The target was a lysozyme from an unclassified Lachnospiraceae bacterium: MDVQEISKPIVEKKDTSEQNPNAQKADYIRKQVSDNGVALVAKYEGCQLQAYRCPAGVWTIGYGHTQGVQPGQKLFSMEEARKLLKADLQKYADYVNEYVHNGTIQFALNQNQFDALTSFCYNCGKGNLKTLVAGRDAATVADKMLLYNKGGGKILAGLTRRREEEQKLFLS

The starting design was a helical minibinder of 82 residues: GEEEEAEEELEEILEDLIDLRLPDYPDKEELKEQMKEQLRQMTKDQKEFFFFRMIRHYEDKGQIDEEDMERFFSRIAPILNQ

Computed backbone of the complex, before any changes:
């Protein structure tokens, strides 16, 4: 007497971004860093209105802008420097957009969360952003964000304050 | 005093990092003086982020290894975490 083959239910473990179907991925509206995100980064970055050389010998101005900077170049105001920073931050904001679009970030981002992750990415890098966000819910991201406070294995007090401020923004 | 000694140590660390990156750079001494002047104008937090970014940049370029990063941050952290 043969045991009937029971059709196994196909149980596919779904990405937690299941609520973001292909149409939503194609229709995902990319965000830009807001002035709140720019202000957070600017708080921790030095600003120079006169062109200077960074340690790699590269001409730099404002909050670390390098593209097209000439010796002797000047910015006329902190506002001009902040506009350059906002433009430079969009590259890092686009890494956050990429991770939402490709499903690495599995929850919808509000603007504050987006700005916080952009700031994190700017300081800690794209690779650390991926490690932070991949496959995690928002609460876990906020909690794990605080662990990225070290250089060469040493806790740095300024990094700790920076991560706490990013977490505060993320949760606000 | 203590602040002057801490500032001199940070400037020495900066010079060591520039020497590591740019051993034969023709205007290296001018760069060192310009960077030390920038460093003197920074707050403690700005100094920390300056060194953090510089060392991360060297790491990304393969110009510093994990052991050297640990050595540099072991010198930096006690000064800037106070």
């Amino acid at each position: 007497m043969d045991v009937q083959e029971i059709s196994k239910p196909i149980v596919e473990k779904k990405d937690t971004s299941e609520q973001n179907p292909n149409a939503q991925k194609a229709d995902y509206i990319r965000k830009q860093v807001s002035d709140n995100g720019v202000a957070l980064v600017a708080k921790y970055e030095g600003c120079q209105l006169q062109a200077y050389r960074c340690p790699a010998g590269v001409w730099t101005i404002g909050y670390g802008h390098t593209q097209g900077v000439q010796p002797g170049q000047k910015l006329f105001s902190m506002e001009e420097a902040r506009k350059l920073l906002k433009a430079d931050l969009q590259k890092y904001a686009d890494y956050v957009n990429e991770y939402v679009h490709n499903g690495t970030i599995q929850f919808a981002l509000n603007q504050n969360q987006f700005d916080a992750l952009t700031s994190f990415c700017y300081n800690c890098g794209k690779g650390n952003l991926k490690t932070l966000v991949a496959g995690r819910d928002a609460a876990t991201v906020a909690d794990k964000m605080l662990l990225y406070n070290k250089g060469g294995g040493k806790i740095l007090a300024g990094l700790t304050r920076r991560r706490e401020e990013e977490q505060k923004l993320f949760l606000s | 005093g203590e602040e002057e000694e801490a500032e001199e140590e940070l400037e020495e660390i900066l010079e060591d990092l520039i020497d590591l990156r740019l051993p034969d750079y023709p205007d290296k001494e001018e760069l060192k003086e310009q960077m030390k002047e920038q460093l003197r104008q920074m707050t403690k937090d700005q100094k920390e982020f300056f060194f953090f970014r510089m060392i991360r940049h060297y790491e990304d370029k393969g110009q510093i290894d994990e052991e050297d990063m640990e050595r540099f941050f072991s010198r930096i952290a006690p000064i800037l975490n106070q």

On one side of the site, the target's Tyr52, Arg53, Cys54 and Pro55 ran from a strand into a loop and met the binder's helices 2 and 3. On the other, the target's Gly151 to Arg162 formed a glycine-rich loop and the start of a helix, facing binder helices 3 and 4. Binder helix 3 also reached the target's Tyr44, Glu45 and Gly46. All structures and outcomes here were computed predictions, not laboratory measurements. Each trial made one or more swaps in the template, meaning the best design so far.

The first trial, R53Y in binder helix 3, was predicted to impair binding. The binder's arginine had formed a salt bridge with target Glu45, whereas the tyrosine found no lasting partner. Binder Arg56 gained a hydrogen bond to the backbone of target Asn123, but this apparently did not make up for the lost charge pair.

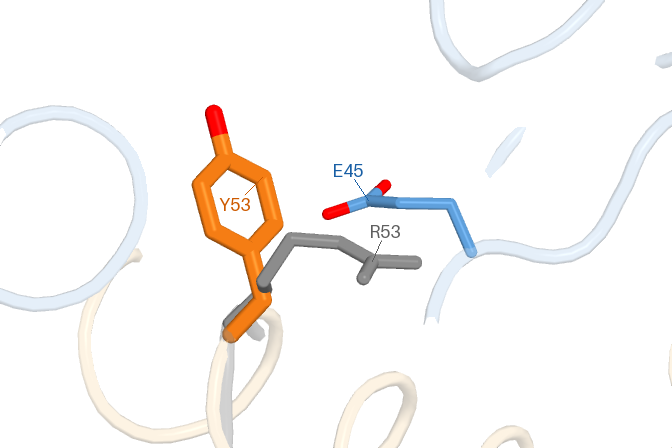
R53Y beside target Glu45, with the old side chain in gray, the new one in orange and the target in blue. The close-ups each come from a single predicted structure, whose polar contacts are dashed; the text counts only contacts that most of the models share.

E30D, in helix 2, left the ranking essentially unchanged. The swap kept the negative charge and shortened the side chain by one carbon, at a position where neither residue engaged the target steadily. The template kept Glu30.

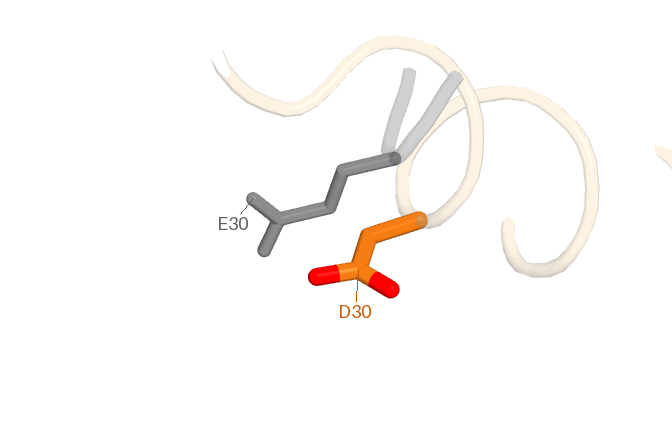
E30D, with no target residue near enough to be drawn.

Q34E, also in helix 2, scored level with the template. The glutamine had only grazed target Arg53, and the glutamate formed a salt bridge with it. Charged groups give up favorable interactions with water when they pair, which may explain why the bridge brought no clear benefit. The swap was not kept.

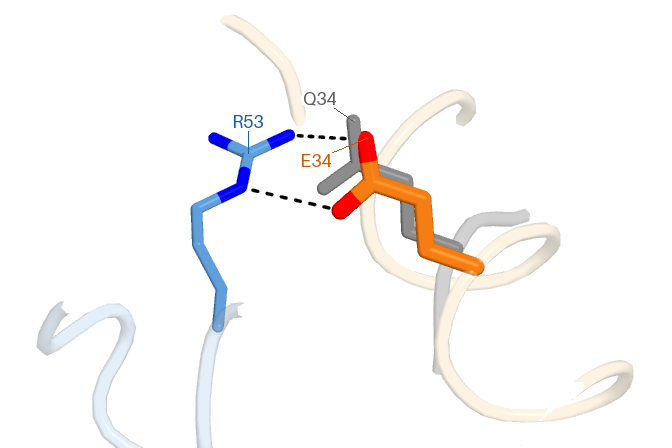
Q34E next to target Arg53.

With A77R, in helix 4, predicted affinity decreased sharply. The alanine had sat in light contact with the target's Lys154, Ile155 and Leu156. The variant could not be placed reliably on the target, so its contacts were unknown, but a long, charged side chain may not have fitted where a methyl group had.

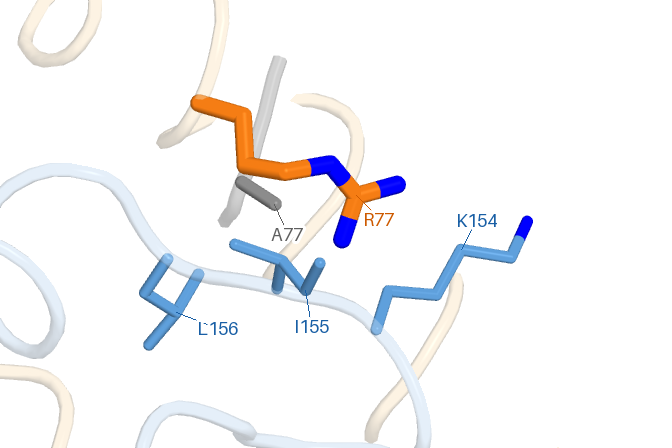
A77R with target Lys154, Ile155 and Leu156.

R21V, in helix 1, made little difference to predicted binding. The arginine's glancing contact with target Ala56 disappeared, while binder Tyr58 settled against that alanine and hydrogen-bonded to its backbone. Binder Leu31, however, lost its packing against target Arg53. Gains and losses may have cancelled, and the template stayed the same.

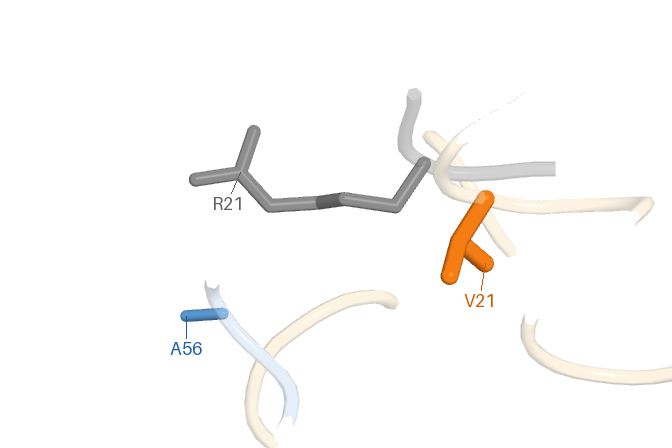
R21V near target Ala56.

E70I, in helix 4, ranked lower than the template. The glutamate had brushed target Gly152 and Lys154, and the isoleucine rested more firmly against Gly152. The added packing did not explain the decline, though removing a negative charge near a lysine might have contributed.

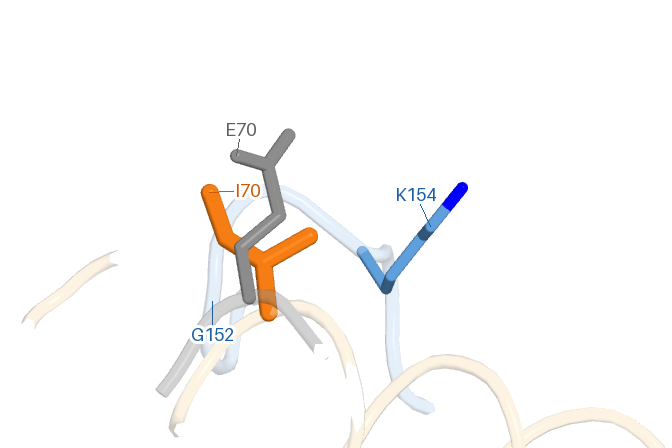
E70I alongside target Gly152 and Lys154.

F73Y, further along helix 4, was roughly neutral and was set aside. Either ring lay against the target's Gly151, Gly152, Lys154 and Leu156, although in the variant binder Phe52 lost contact with Gly151. The extra hydroxyl made no new hydrogen bond, suggesting that this loop mainly made use of the flat ring.

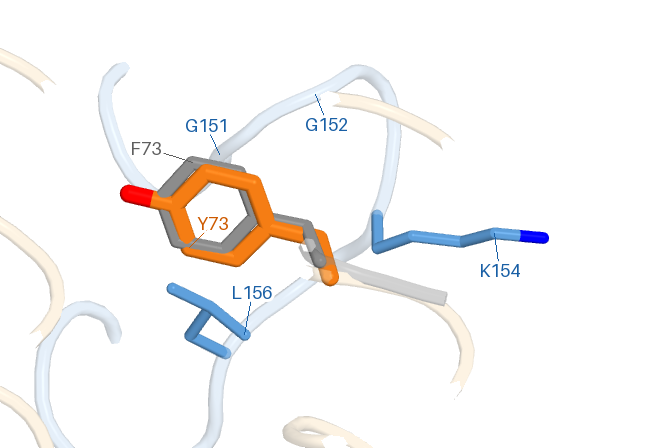
F73Y against target Gly151, Gly152, Lys154 and Leu156.

E48D, in helix 3, scored below the template. The glutamate had packed against target Leu156 and Gly158 and hydrogen-bonded to the backbone of Gly158 and Leu159, near the start of a helix, where exposed amide groups suit a carboxylate. Aspartate held on to Gly158 only, while binder Met69 gained contact with target Gly152. The shorter side chain may have left its charge less well accommodated.

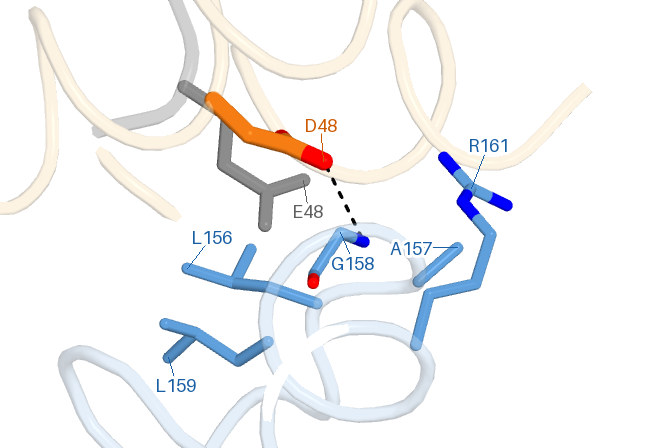
E48D with target Leu156, Ala157, Gly158, Leu159 and Arg161.

M35N, in helix 2, was predicted to improve binding. Methionine had leaned on target Cys54 and Pro55, whereas asparagine kept the Pro55 contact and hydrogen-bonded to the backbone of target Arg53. Helix 1 joined in, with binder Leu14 and Ile18 meeting Pro55 and binder Arg21 meeting target Ala56, although binder Tyr25 and Phe73 lost some packing. The smaller, polar side chain probably let this target loop nestle closer. The variant became the template.

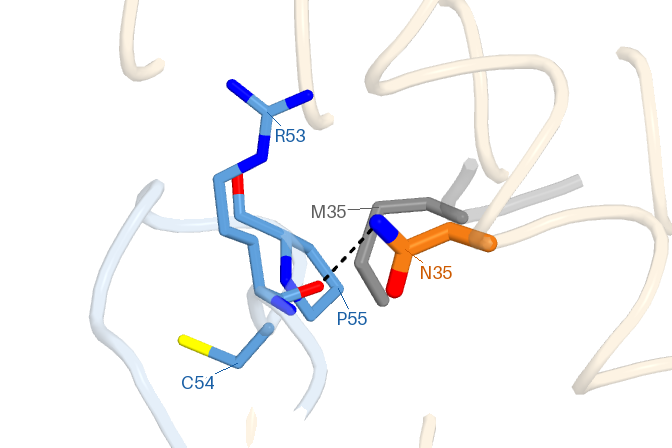
M35N beside target Arg53, Cys54 and Pro55.

On that template, I18Y in helix 1 decreased predicted affinity. Both side chains touched target Pro55, but the surroundings shifted. Binder Arg21 and Leu31 parted from target Ala56 and Gly57, respectively, and binder Tyr25 traded its hydrogen bond to target Arg53 for one to the Ala56 backbone. The bulky ring seemed to disturb its neighbors' fit.

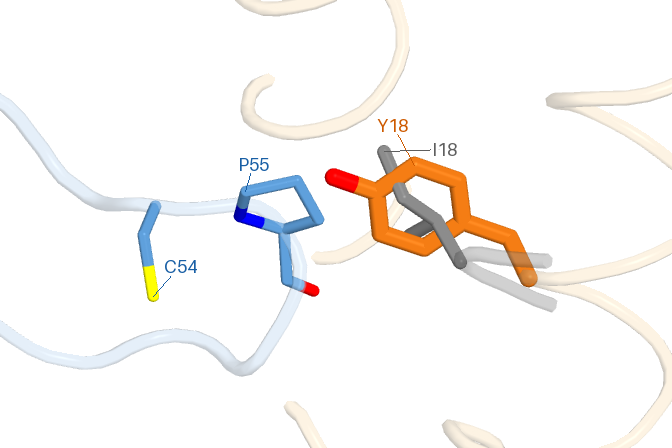
I18Y next to target Cys54 and Pro55.

L31G/E48D/F52Y, spanning helices 2 and 3, ranked lower. Glycine gave up the leucine's packing against target Arg53 and Gly57, and aspartate again reached only target Gly158. The new tyrosine added target Leu156 to the phenylalanine's contacts with Gly151 and Leu159. E48D had been unfavorable alone, and glycine tends to destabilize helices, but the trial could not apportion the loss.

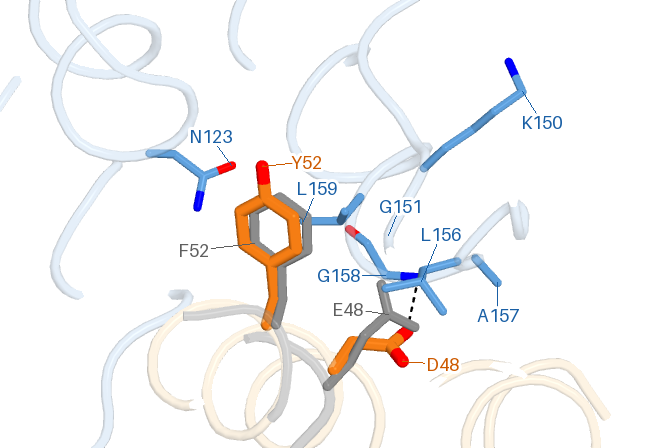
F52Y and E48D among target residues including Asn123, Gly151, Leu156, Gly158 and Leu159.

R21V/E48G/M69A, in helices 1, 3 and 4, came out about even with the template and was not adopted. Valine lost the contact with target Ala56, while position 69 still only skimmed target Gly152. Glycine gave up the glutamate's hydrogen bonds, but binder Phe49 shifted from target Glu45 and Asn123 onto Tyr44, Gly158 and Leu159, perhaps compensating. Binder Glu48 was therefore dispensable, at least in this combination.

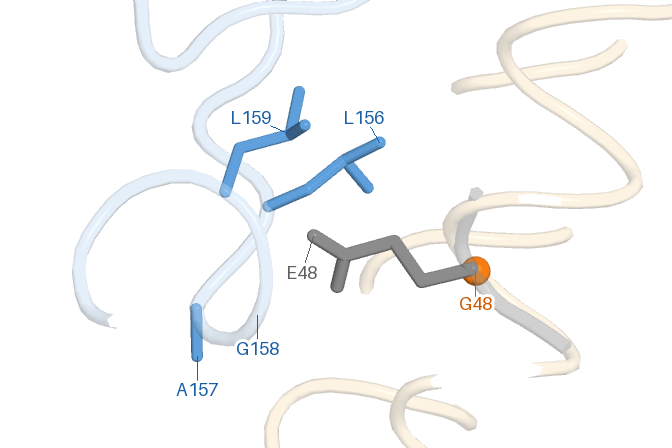
E48G with target Leu156, Ala157, Gly158 and Leu159.

Y25D/F52N/M54Y scored above the template. In the loop after helix 1, aspartate formed a salt bridge with target Arg53, replacing the tyrosine's hydrogen bond. In helix 3, asparagine surrendered most of the phenylalanine's packing against target Gly151 and Leu159, while binder Tyr54 covered target Cys54 as well as Pro55. Binder Leu22 and Tyr58 gained contacts with target Gly57 and Cys54, respectively, and binder Arg56 hydrogen-bonded to the backbone of target Lys150. No single swap could be credited, and all three were carried forward.

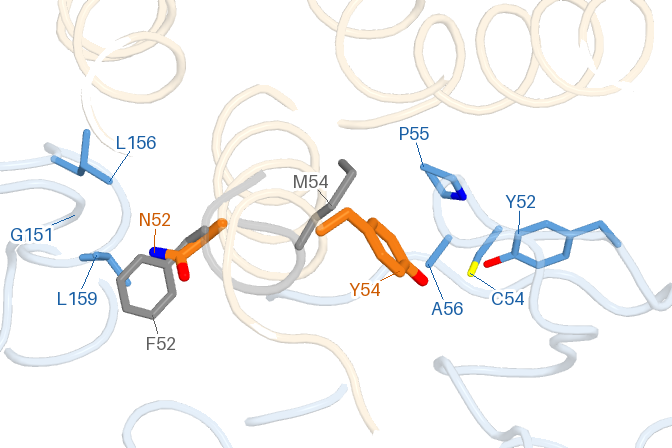
F52N and M54Y with target residues including Cys54, Pro55, Gly151 and Leu159.

L22S/Y54R/E59Q, affecting two loops and helix 3, was predicted to impair binding severely. Serine replaced the leucine's packing against target Ala56 and Gly57 with hydrogen bonds to the backbone of Pro55 and Ala56. Arginine kept touching Pro55 and hydrogen-bonded to target Tyr52 but left Cys54, and glutamine lost the glutamate's hydrogen bond to target Thr66. The new polar contacts may have been a poor exchange for nonpolar cover, though the swaps were not tested separately.

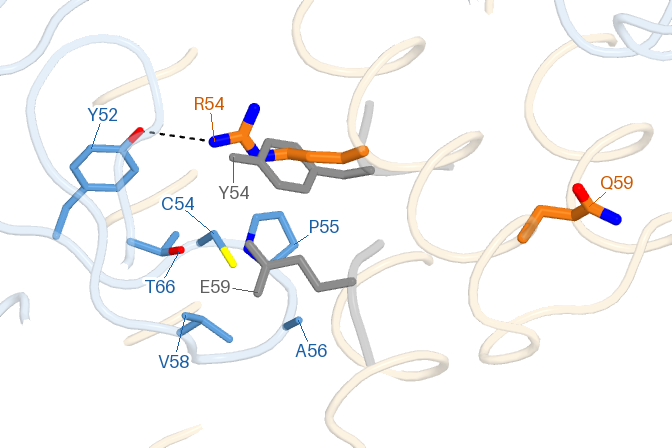
Y54R and E59Q with target residues including Tyr52, Cys54, Pro55 and Thr66.

With Q38V, in helix 2, predicted affinity increased. Valine touched the same target residues as glutamine, Gln48 and Tyr52, so the difference seemed to lie with its neighbors. Binder Asn35 now packed against target Tyr52 and Cys54, and binder Gln41 hydrogen-bonded to Gln48, although binder Arg21 let go of target Ala56. A compact, nonpolar side chain plausibly let the helix sit more snugly. The swap entered the template.

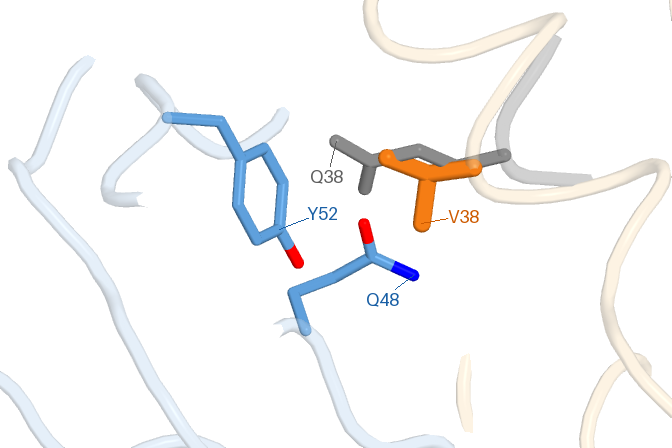
Q38V against target Gln48 and Tyr52.

Q46M, in helix 3, ranked far lower. The glutamine had hydrogen-bonded to the backbone of target Lys43 while lying along Tyr44, Glu45 and Gly46. No trustworthy bound arrangement emerged for the variant. Methionine is similar in size but cannot donate that hydrogen bond, which suggested that the amide was an important anchor.

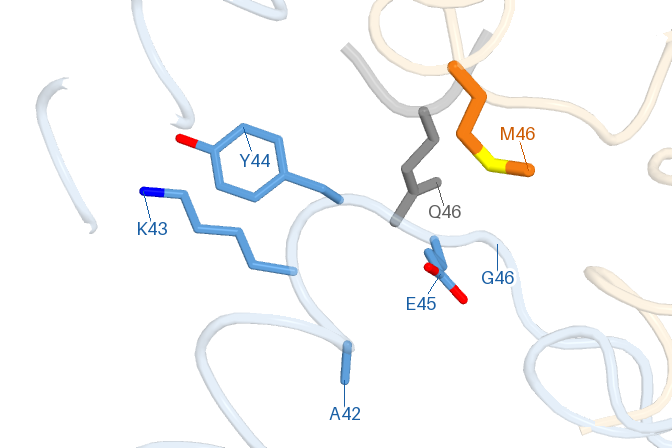
Q46M laid onto the earlier design's pose, with target Ala42, Lys43, Tyr44, Glu45 and Gly46.

L22Y/K47Q/D60K scored below the template. The leucine, in the loop after helix 1, had rested on target Ala56 and Gly57, but tyrosine made no stable contact. The salt bridge from binder Asp25 to target Arg53 also vanished, as did the packing of binder Phe49 against target Arg162, though binder Arg21 and Tyr58 gained hydrogen bonds to the target's backbone. Positions 47, in helix 3, and 60, in a loop, had no steady partner before or after, making L22Y the likeliest cause without proving it.

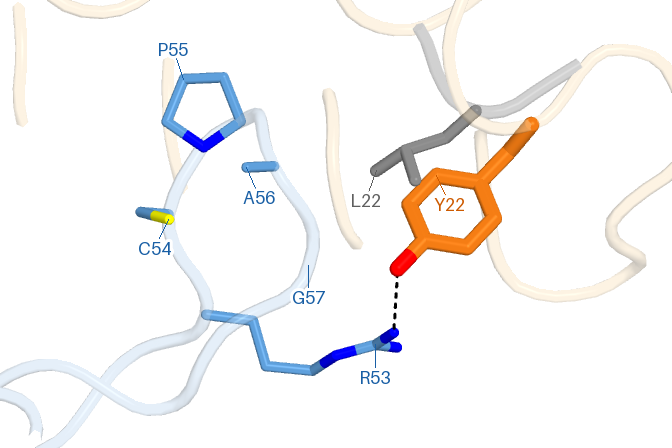
L22Y near target Arg53, Cys54, Pro55, Ala56 and Gly57.

The best design overall carried Y25D/M35N/Q38V/F52N/M54Y, ranked far higher than the starting design and had a confidently predicted interface: GEEEEAEEELEEILEDLIDLRLPDDPDKEELKEQNKEVLRQMTKDQKEFFFNRYIRHYEDKGQIDEEDMERFFSRIAPILNQ

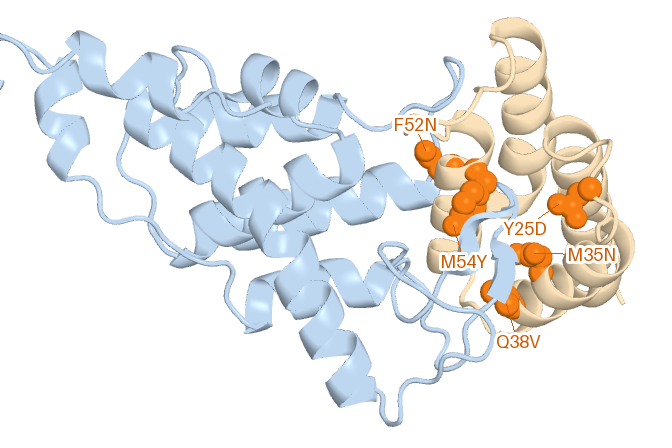
The final complex, with the target in pale blue, the binder in pale orange and the side chains that differ from the start as orange spheres.

The predictions favored a binder that closely enclosed the target's Tyr52 to Gly57. On the binder, that meant a small hydrogen-bonding residue at 35 and a compact nonpolar one at 38, each supported by a single swap. Aliphatic Leu14, Ile18, Leu22 and Leu31 and aromatic Phe50 and Tyr54 supplied the surrounding packing, and acidic Asp25 paired with target Arg53, although the evidence for these came mostly from contacts or combined swaps.

Elsewhere on the binder, the predictions favored keeping the amide of Gln46, a small residue at 77, arginine over tyrosine at 53 and glutamate over isoleucine at 70. Position 73 accepted either phenylalanine or tyrosine. Position 48 preferred glutamate to aspartate, though glycine was tolerated in one combination. Binder Asp45, Phe49 and Asn81 also contributed contacts but were never varied. The changes to avoid were added bulk at 18 and 77, and probably at 22, loss of the hydrogen-bonding group at 46, and the combined move to polar side chains at 22 and 54 with a neutral one at 59. A new salt bridge or extra packing did not by itself raise predicted affinity, and every improvement came with neighboring residues making new contacts as well.